The binder, an antibody Fv, covers a patch of strands and loops rich in charged side chains on a phenylacetic acid degradation protein from Hyphomonadaceae. Every structure and every effect on binding described here comes from computation, with no experiment behind it.

Target sequence: MTAMTARVRFDGRQEFANPAGYVQGGFLSAMLDDTMGMLAAVKMKGRAMPSTIDLHTTFVRPVRVGEIEVAARIRNVGRQIIFADAVLFDKRGKEAARSLASLAINPMKAPAK

Starting antibody: VH: QVQLKQSDAELVKPGASVKISCKASGYSYDDEVIHWVKQKPEQGLDWIGYINVSKGYVKYNEKFKDKVTLTADKSSSTASMHLNSLTSEDSAVYFCKRYEDDVPYWGQGTTLTVSS VL: DILMTQSHKFMSTSVGDRVSITCKASQDIYDDLAWYQQKPGRSPKVLIYSASKRHTGVPDRFTGSGSGTDFTLTISNVQSEDLTDYFCQQDHVLPMTFGVGTKLELK

Predicted structure:
Amino acid sequence: MTAMTARVRFDGRQEFANPAGYVQGGFLSAMLDDTMGMLAAVKMKGRAMPSTIDLHTTFVRPVRVGEIEVAARIRNVGRQIIFADAVLFDKRGKEAARSLASLAINPMKAPAK
Amino acid sequence: QVQLKQSDAELVKPGASVKISCKASGYSYDDEVIHWVKQKPEQGLDWIGYINVSKGYVKYNEKFKDKVTLTADKSSSTASMHLNSLTSEDSAVYFCKRYEDDVPYWGQGTTLTVSS
Amino acid sequence: DILMTQSHKFMSTSVGDRVSITCKASQDIYDDLAWYQQKPGRSPKVLIYSASKRHTGVPDRFTGSGSGTDFTLTISNVQSEDLTDYFCQQDHVLPMTFGVGTKLELK
């Protein structure tokens, strides 16, 4: 794993799912957004707090309860905007969702030295 | 029906490396994922990992991460498993498998024998 | 890792009998369980997926039941070709894990 990528494992529990055992899309989107946001924060090394401006999620397969993995990547870092993408994999390694995001670079208080 | 055809049995010396291949036929263009499983006599089965061919994404069982490298060639619909630094503990039958929806399909297996 | 336990390594039966093979998961795997038959020298053949769904071409005498942690493969009217190995597999979380198997033998 590098500062340009991250992989995060999530438990797709029944609490996130409908009665048929399929994880609701809103929770999948949150997993994707959380992973890209975490990666962006790591990339900024505490100098900025990224905040999501746009999140565009495409759902390609239903996701059953079980293991979920999200792989996120920084696409580029502009002066004011970080662009990232991510793919969500189901428990069998199939792509089930993907996202594109832009995150505002919000200058933070400088770390005390 | 998707069929998985694996490469022929291998007899190799300790310390060598080997490549076992798995070719998919009956075409699935979407998000092909090949899983690998090791079966030793009397020890049951161990999941090695998977490769998502279209995304190039690989996941390893921690137990095998230093032994195995998974690769794939989308143009030939072939996944390969590379085993390094072979010892007698690597002697086993190796299977590739994939899912069509919820149904698992297995290759015929490749026997690897590591012998002095 | 999820431990899959098949409590009987061997089970004795007669042709025509009903036999039940059990598999226990160390944690809730919902219905993410498959049952396989494996003959010597062959690859595993899936019988049941998603705990209870019979794969196409598998005879009606094979039924899967259970959910959560306790699962059963029932073979009614056992045939001579059924006297072989059976094991379960979970794919709820990675690594996927397998039972050690139950060998069904002639009494």

Numbering runs sequentially along each chain. Residues labelled heavy-chain or light-chain belong to the binder, and all others to the target. Each variant is compared with the parent sequence, the best design up to that point.

## Variant 1

What happens with heavy-chain p.Tyr57Gly and p.Lys59Asp plus light-chain p.Tyr30Phe? Computed binding goes down sharply, and the model cannot place the antibody reliably. In the parent sequence, heavy-chain Tyr57 lies against target Arg7, Glu69 and Phe89, heavy-chain Lys59 pairs with Glu69, and light-chain Tyr30 touches Gln14 and Val65. Removing a ring and putting an acid beside Glu69 could both hurt, though their effects cannot be separated.

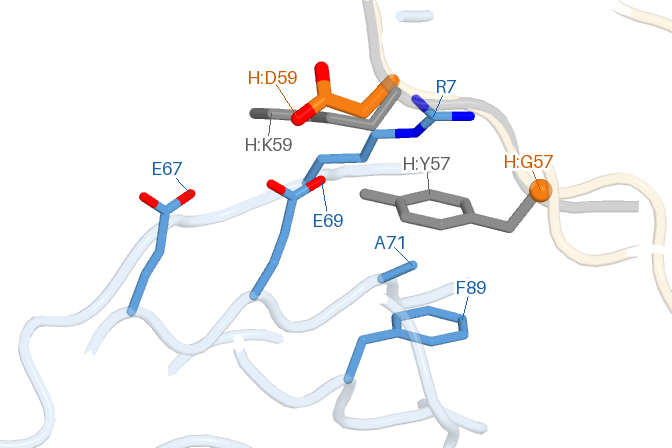
Heavy-chain p.Tyr57Gly and p.Lys59Asp are overlaid on the parent pose, with old side chains gray, new ones orange, and target residues including Arg7, Glu69 and Phe89 blue. Throughout, dashed lines are the polar contacts of just the one model drawn; only those that persist from model to model count as bonds in the text.

## Variant 2

How do heavy-chain p.Asn52Tyr and p.Tyr99Trp fare with light-chain p.Asp31Val? They are predicted to diminish binding greatly, leaving no dependable pose. Originally, heavy-chain Asn52 and Tyr99 hydrogen-bond to the backbone of target Gly93 and Lys94, respectively, while light-chain Asp31 forms a salt bridge with Arg64. Larger rings may crowd the target loop, and valine cannot pair with a charge.

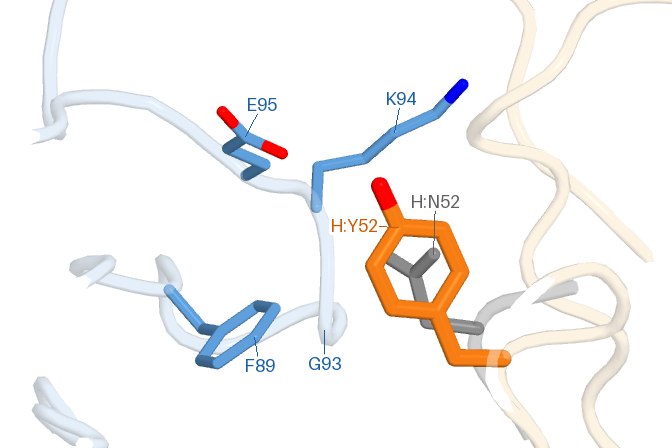
Heavy-chain p.Asn52Tyr is shown with target Phe89, Gly93, Lys94 and Glu95.

## Variant 3

Does heavy-chain p.Gly56Asp matter? It is predicted to boost binding and enters the parent sequence. Neither residue makes lasting contact with the target, so the effect is presumably indirect. Elsewhere, heavy-chain Asp30 gains salt bridges to target Arg61 and Lys94, while heavy-chain Tyr50 loses touch with Arg92.

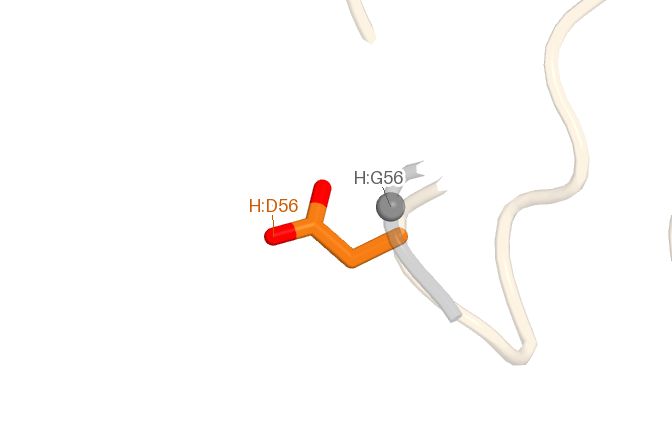
Heavy-chain p.Gly56Asp is shown, with no target residue close enough to draw.

## Variant 4

What follows from heavy-chain p.Asp30Ile, p.Tyr50Glu and p.Asn52Ser? This variant is far less likely to bind, by the model, and its pose is uncertain. Isoleucine cannot keep the salt bridges to target Arg61 and Lys94, glutamate replaces a ring resting on Gly93, and serine may be too short to reach that glycine's backbone. Any of these could contribute.

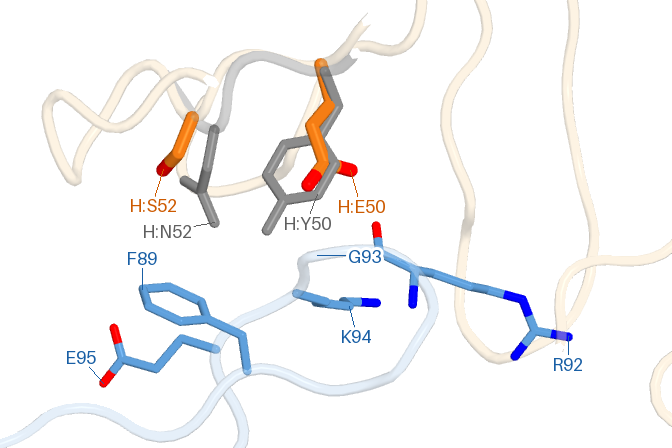
Heavy-chain p.Tyr50Glu and p.Asn52Ser appear beside target Phe89, Arg92, Gly93 and Lys94.

## Variant 5

What does heavy-chain p.Tyr57Ile do alone? It is expected to reduce affinity. The tyrosine hydrogen-bonds to target Arg7 and Glu69 and lies across them, Ala71 and Phe89, whereas isoleucine reaches only Phe89. Hydrophobicity alone seems insufficient on this partly charged strand surface.

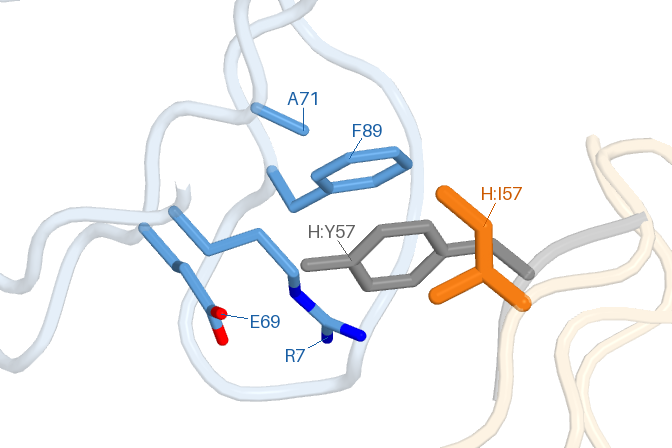
Heavy-chain p.Tyr57Ile is drawn with target Arg7, Glu69, Ala71 and Phe89.

## Variant 6

How does the slightly longer amide of heavy-chain p.Asn52Gln fare? Computed binding goes down steeply. Glutamine keeps the hydrogen bond to the backbone of target Gly93 and adds contact with Phe89, but heavy-chain Asp30 loses its salt bridges to Arg61 and Lys94. The extra length may shift the antibody against this loop, suggesting that asparagine's exact fit matters.

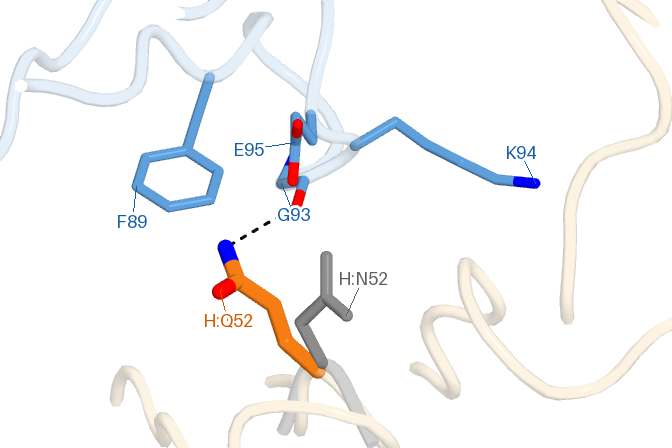
Heavy-chain p.Asn52Gln sits near target Phe89, Gly93, Lys94 and Glu95.

## Variant 7

What if heavy-chain p.Asp102Tyr trades a charge for a ring? Predicted binding stays about the same, and the parent sequence stands. The salt bridge to target Arg92 disappears, as does the one from light-chain Asp91, but the tyrosine rests against Arg64 and Arg92. Aromatic rings pack well on arginine, which may offset the loss.

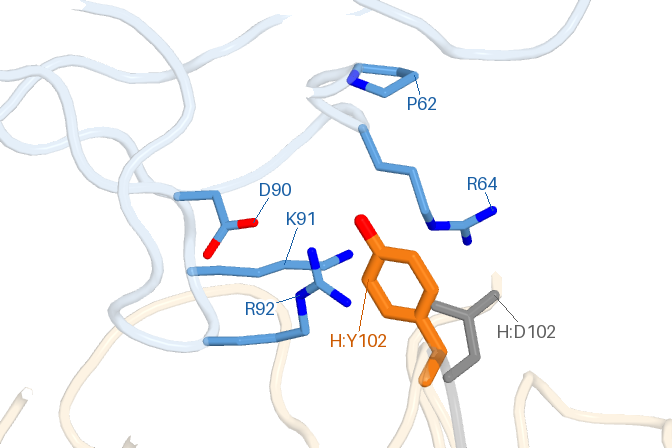
Heavy-chain p.Asp102Tyr is shown with target residues including Arg64, Lys91 and Arg92.

## Variant 8

What comes of heavy-chain p.Ser28Thr with light-chain p.Val93Gln and p.Leu94Asn? Together they are expected to enhance affinity, and all are carried forward. Heavy-chain position 28 stays clear of the target, and light-chain position 93 still only grazes Arg9 and Glu67. Light-chain Asn94 keeps leucine's contacts with Glu67 and adds hydrogen bonds to Arg9, Glu67 and the Lys91 backbone. Heavy-chain Tyr50 and light-chain Met96 also settle against Arg92. An amide plausibly suits this polar spot, though no variant isolates it.

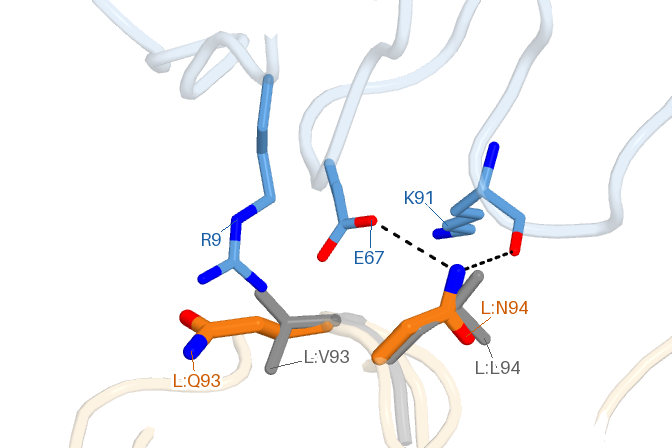
Light-chain p.Leu94Asn and p.Val93Gln are drawn with target Arg9, Glu67 and Lys91.

## Variant 9

Does heavy-chain p.Val53Ile change anything? Computed binding hardly moves, and the replacement is not adopted here. Neither side chain engages the target, and heavy-chain Lys59 loses its packing against Glu69 at no evident cost.

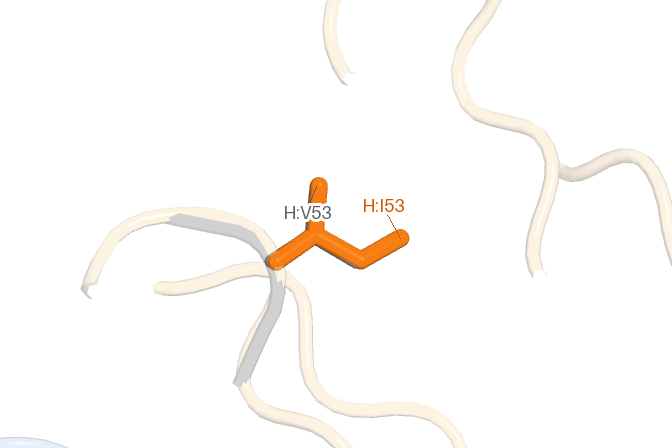
Heavy-chain p.Val53Ile appears without target residues, as none lies close enough.

## Variant 10

How do heavy-chain p.Asn52Asp and p.Asp102Glu combine with light-chain p.Tyr30Leu? A large drop in affinity is predicted, with no trustworthy pose. The replacements alter contacts with target Gly93, Arg92, and the Gln14 and Val65 pair, respectively. Aspartate matches asparagine in size but lacks its hydrogen-bond donor, which makes heavy-chain position 52 a suspect without proving it responsible.

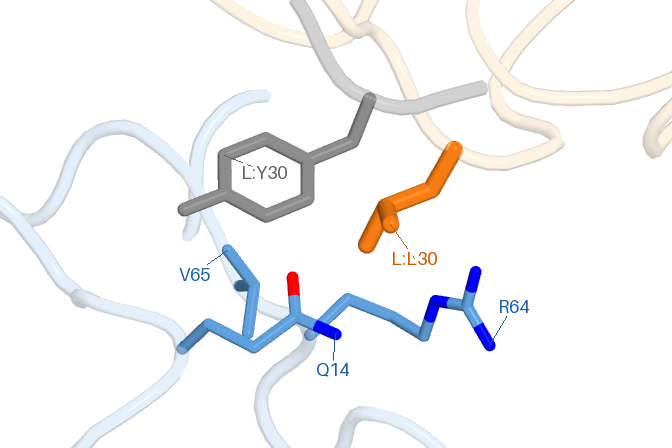
Light-chain p.Tyr30Leu is shown beside target Gln14, Arg64 and Val65.

## Variant 11

What about light-chain p.Lys53Asn? The model finds binding essentially unchanged, so the parent sequence keeps its lysine. Neither residue holds a contact with the target, and light-chain Gln93 moving against Arg9 brings no clear benefit.

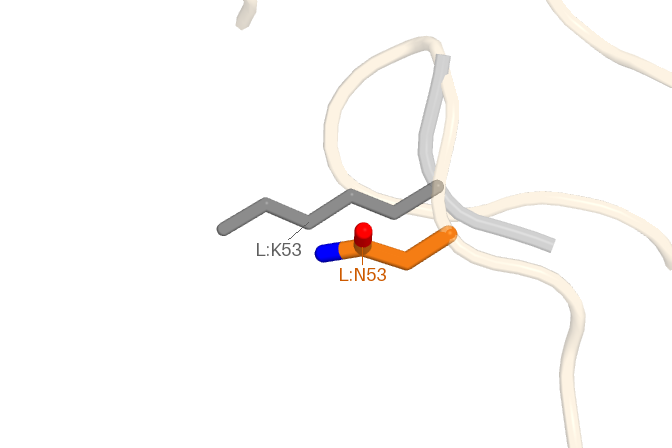
Light-chain p.Lys53Asn is drawn with no target residue in range.

## Variant 12

Where do heavy-chain p.Tyr50Arg and p.Tyr99Arg lead with light-chain p.His92Met? They are predicted to diminish binding severely. Both arginines inherit the tyrosines' contact with target Arg92, probably bringing repulsion. Heavy-chain Arg50 gains a hydrogen bond to the Lys91 backbone, but Arg99 on that chain loses the backbone bond to Lys94. Light-chain Met92 still touches Val65 but gives up Gly66 and the backbone pairing with Glu67. The damage may be shared.

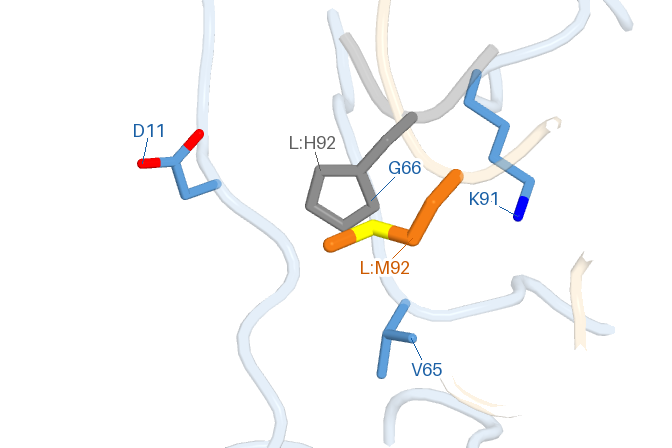
Light-chain p.His92Met is shown with target Asp11, Val65, Gly66 and Lys91.

## Variant 13

What results from heavy-chain p.His35Tyr and p.Tyr57Asp plus light-chain p.Gln93Glu? By the model, the antibody is much less likely to bind. Heavy-chain Tyr35 preserves histidine's contacts with target Arg92, and light-chain position 93 remains marginal. Heavy-chain Asp57 forms a salt bridge with Arg7 but abandons Glu69 and Ala71, and neighbouring heavy-chain Val58 loses its backbone bond to Arg7. The new charge pair may be a poor substitute for the ring, though the other replacements could also matter.

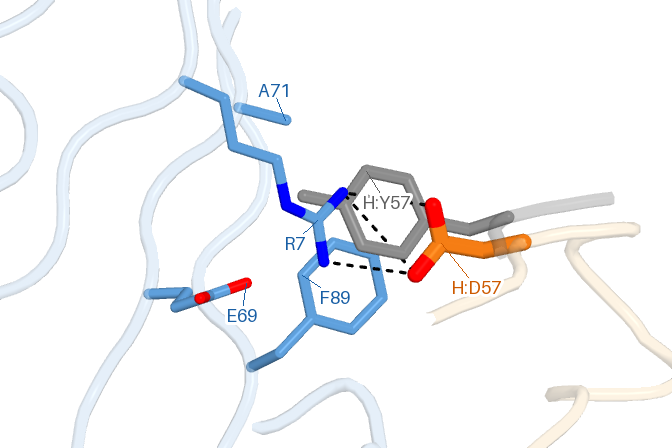
Heavy-chain p.Tyr57Asp appears with target Arg7, Glu69, Ala71 and Phe89.

## Variant 14

How do heavy-chain p.Asp31Met, p.Tyr57Phe and p.Asp102Gln perform together? Computed binding goes down. Methionine loses aspartate's hydrogen bond to the backbone of target Glu95, and glutamine merely brushes Arg92 where there was a salt bridge. Phenylalanine keeps tyrosine's packing but cannot hydrogen-bond to Arg7 or Glu69. Heavy-chain Asp30 also releases Lys94, so the cost may be spread over several polar contacts.

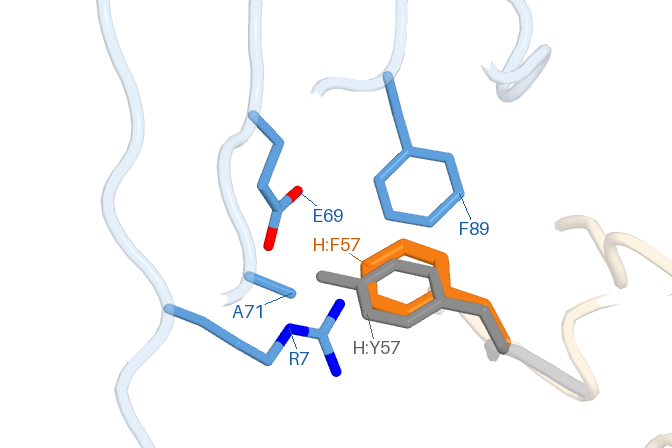
Heavy-chain p.Tyr57Phe is shown against target Arg7, Glu69, Ala71 and Phe89.

## Variant 15

What happens when heavy-chain p.Val53Ile joins light-chain p.Tyr30Ser and p.Met96Gln? Computed binding goes up, and this variant becomes the parent sequence. The contacts do not explain why. Light-chain Ser30 only skims target Arg64 and Val65, where tyrosine lay against Gln14 and Val65, and light-chain Gln96 loses methionine's contact with Arg92. Heavy-chain Ile53 remains out of contact and was neutral alone, hinting that the light-chain replacements contribute.

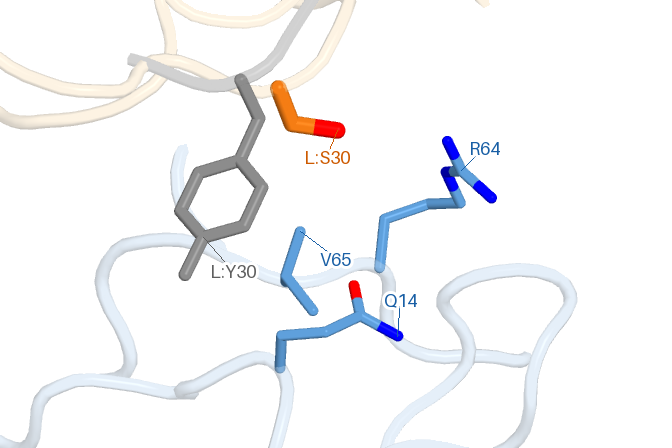
Light-chain p.Tyr30Ser is drawn near target Gln14, Arg64 and Val65.

## Variant 16

What does the added bulk of heavy-chain p.Val33Trp do? It is expected to reduce affinity greatly. Valine nestles against target Gly93 and Lys94, whereas tryptophan touches only Lys94. Heavy-chain Asp31 and Tyr99 lose their hydrogen bonds to Glu95 and Lys94, respectively, suggesting that the large ring pushes this loop away.

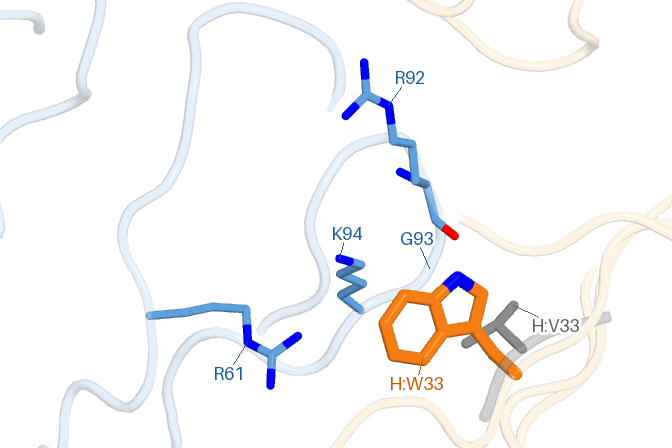
Heavy-chain p.Val33Trp is shown with target Arg61, Arg92, Gly93 and Lys94.

## Variant 17

What is the effect of light-chain p.Asp32Ser? Predicted affinity is about level, and the parent sequence is retained. A hydrogen bond replaces the salt bridge and packing with target Lys91, while heavy-chain Asp102 gains a salt bridge to Arg64, perhaps compensating.

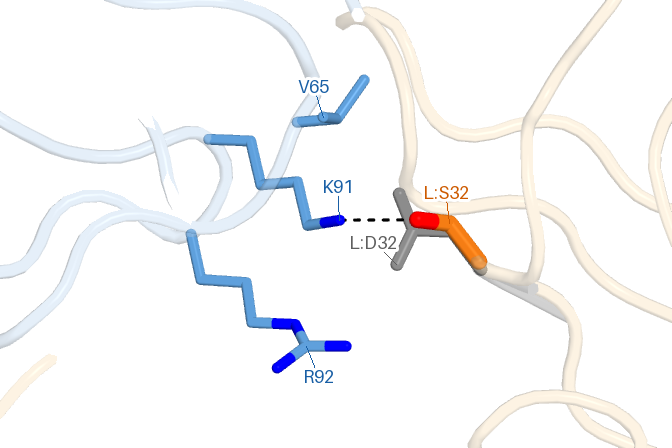
Light-chain p.Asp32Ser appears beside target Val65, Lys91 and Arg92.

## The resulting design

The best design is variant 15, predicted to bind far better than the starting antibody, with a confidently modelled interface. It carries heavy-chain p.Ser28Thr, p.Val53Ile and p.Gly56Asp, and light-chain p.Tyr30Ser, p.Val93Gln, p.Leu94Asn and p.Met96Gln.

Final sequence: VH: QVQLKQSDAELVKPGASVKISCKASGYTYDDEVIHWVKQKPEQGLDWIGYINISKDYVKYNEKFKDKVTLTADKSSSTASMHLNSLTSEDSAVYFCKRYEDDVPYWGQGTTLTVSS VL: DILMTQSHKFMSTSVGDRVSITCKASQDISDDLAWYQQKPGRSPKVLIYSASKRHTGVPDRFTGSGSGTDFTLTISNVQSEDLTDYFCQQDHQNPQTFGVGTKLELK

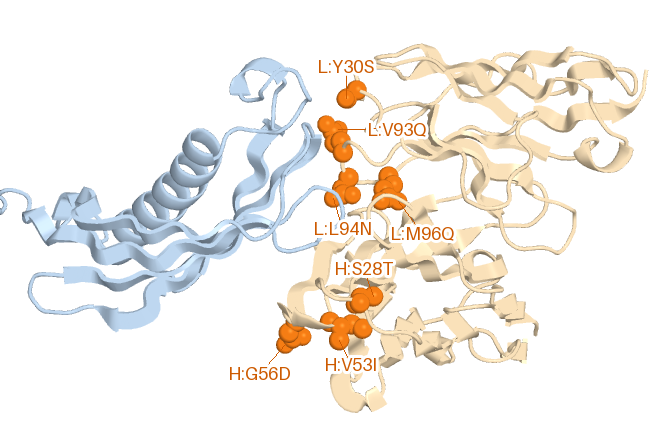
The whole final complex shows the target in pale blue, the binder in pale orange, and side chains that differ from the start as orange spheres.

## What this target wants

The predictions favor a close fit around the target loop from Lys91 to Glu95. That means a compact valine at heavy-chain 33 and asparagine at heavy-chain 52, both against Gly93, with heavy-chain His35, Tyr50 and Tyr99 surrounding Arg92. On the strands, they favor tyrosine at heavy-chain 57, whose ring and hydroxyl serve Arg7, Glu69, Ala71 and Phe89, with heavy-chain Lys59 pairing with nearby glutamates. A hydrogen-bonding amide at light-chain 94 appears to suit Arg9 and Glu67, although it was tried only alongside other replacements.

Acidic side chains complement the target's basic residues, and the salt bridges from heavy-chain Asp30 to Arg61 and Lys94 accompany better predicted binding. Heavy-chain 102 tolerates tyrosine and light-chain 32 tolerates serine, so not every salt bridge is essential. The predictions argue against extra bulk at heavy-chain 33 or 52, against losing the heavy-chain 57 tyrosine and, more tentatively, against positive charge beside target Arg92.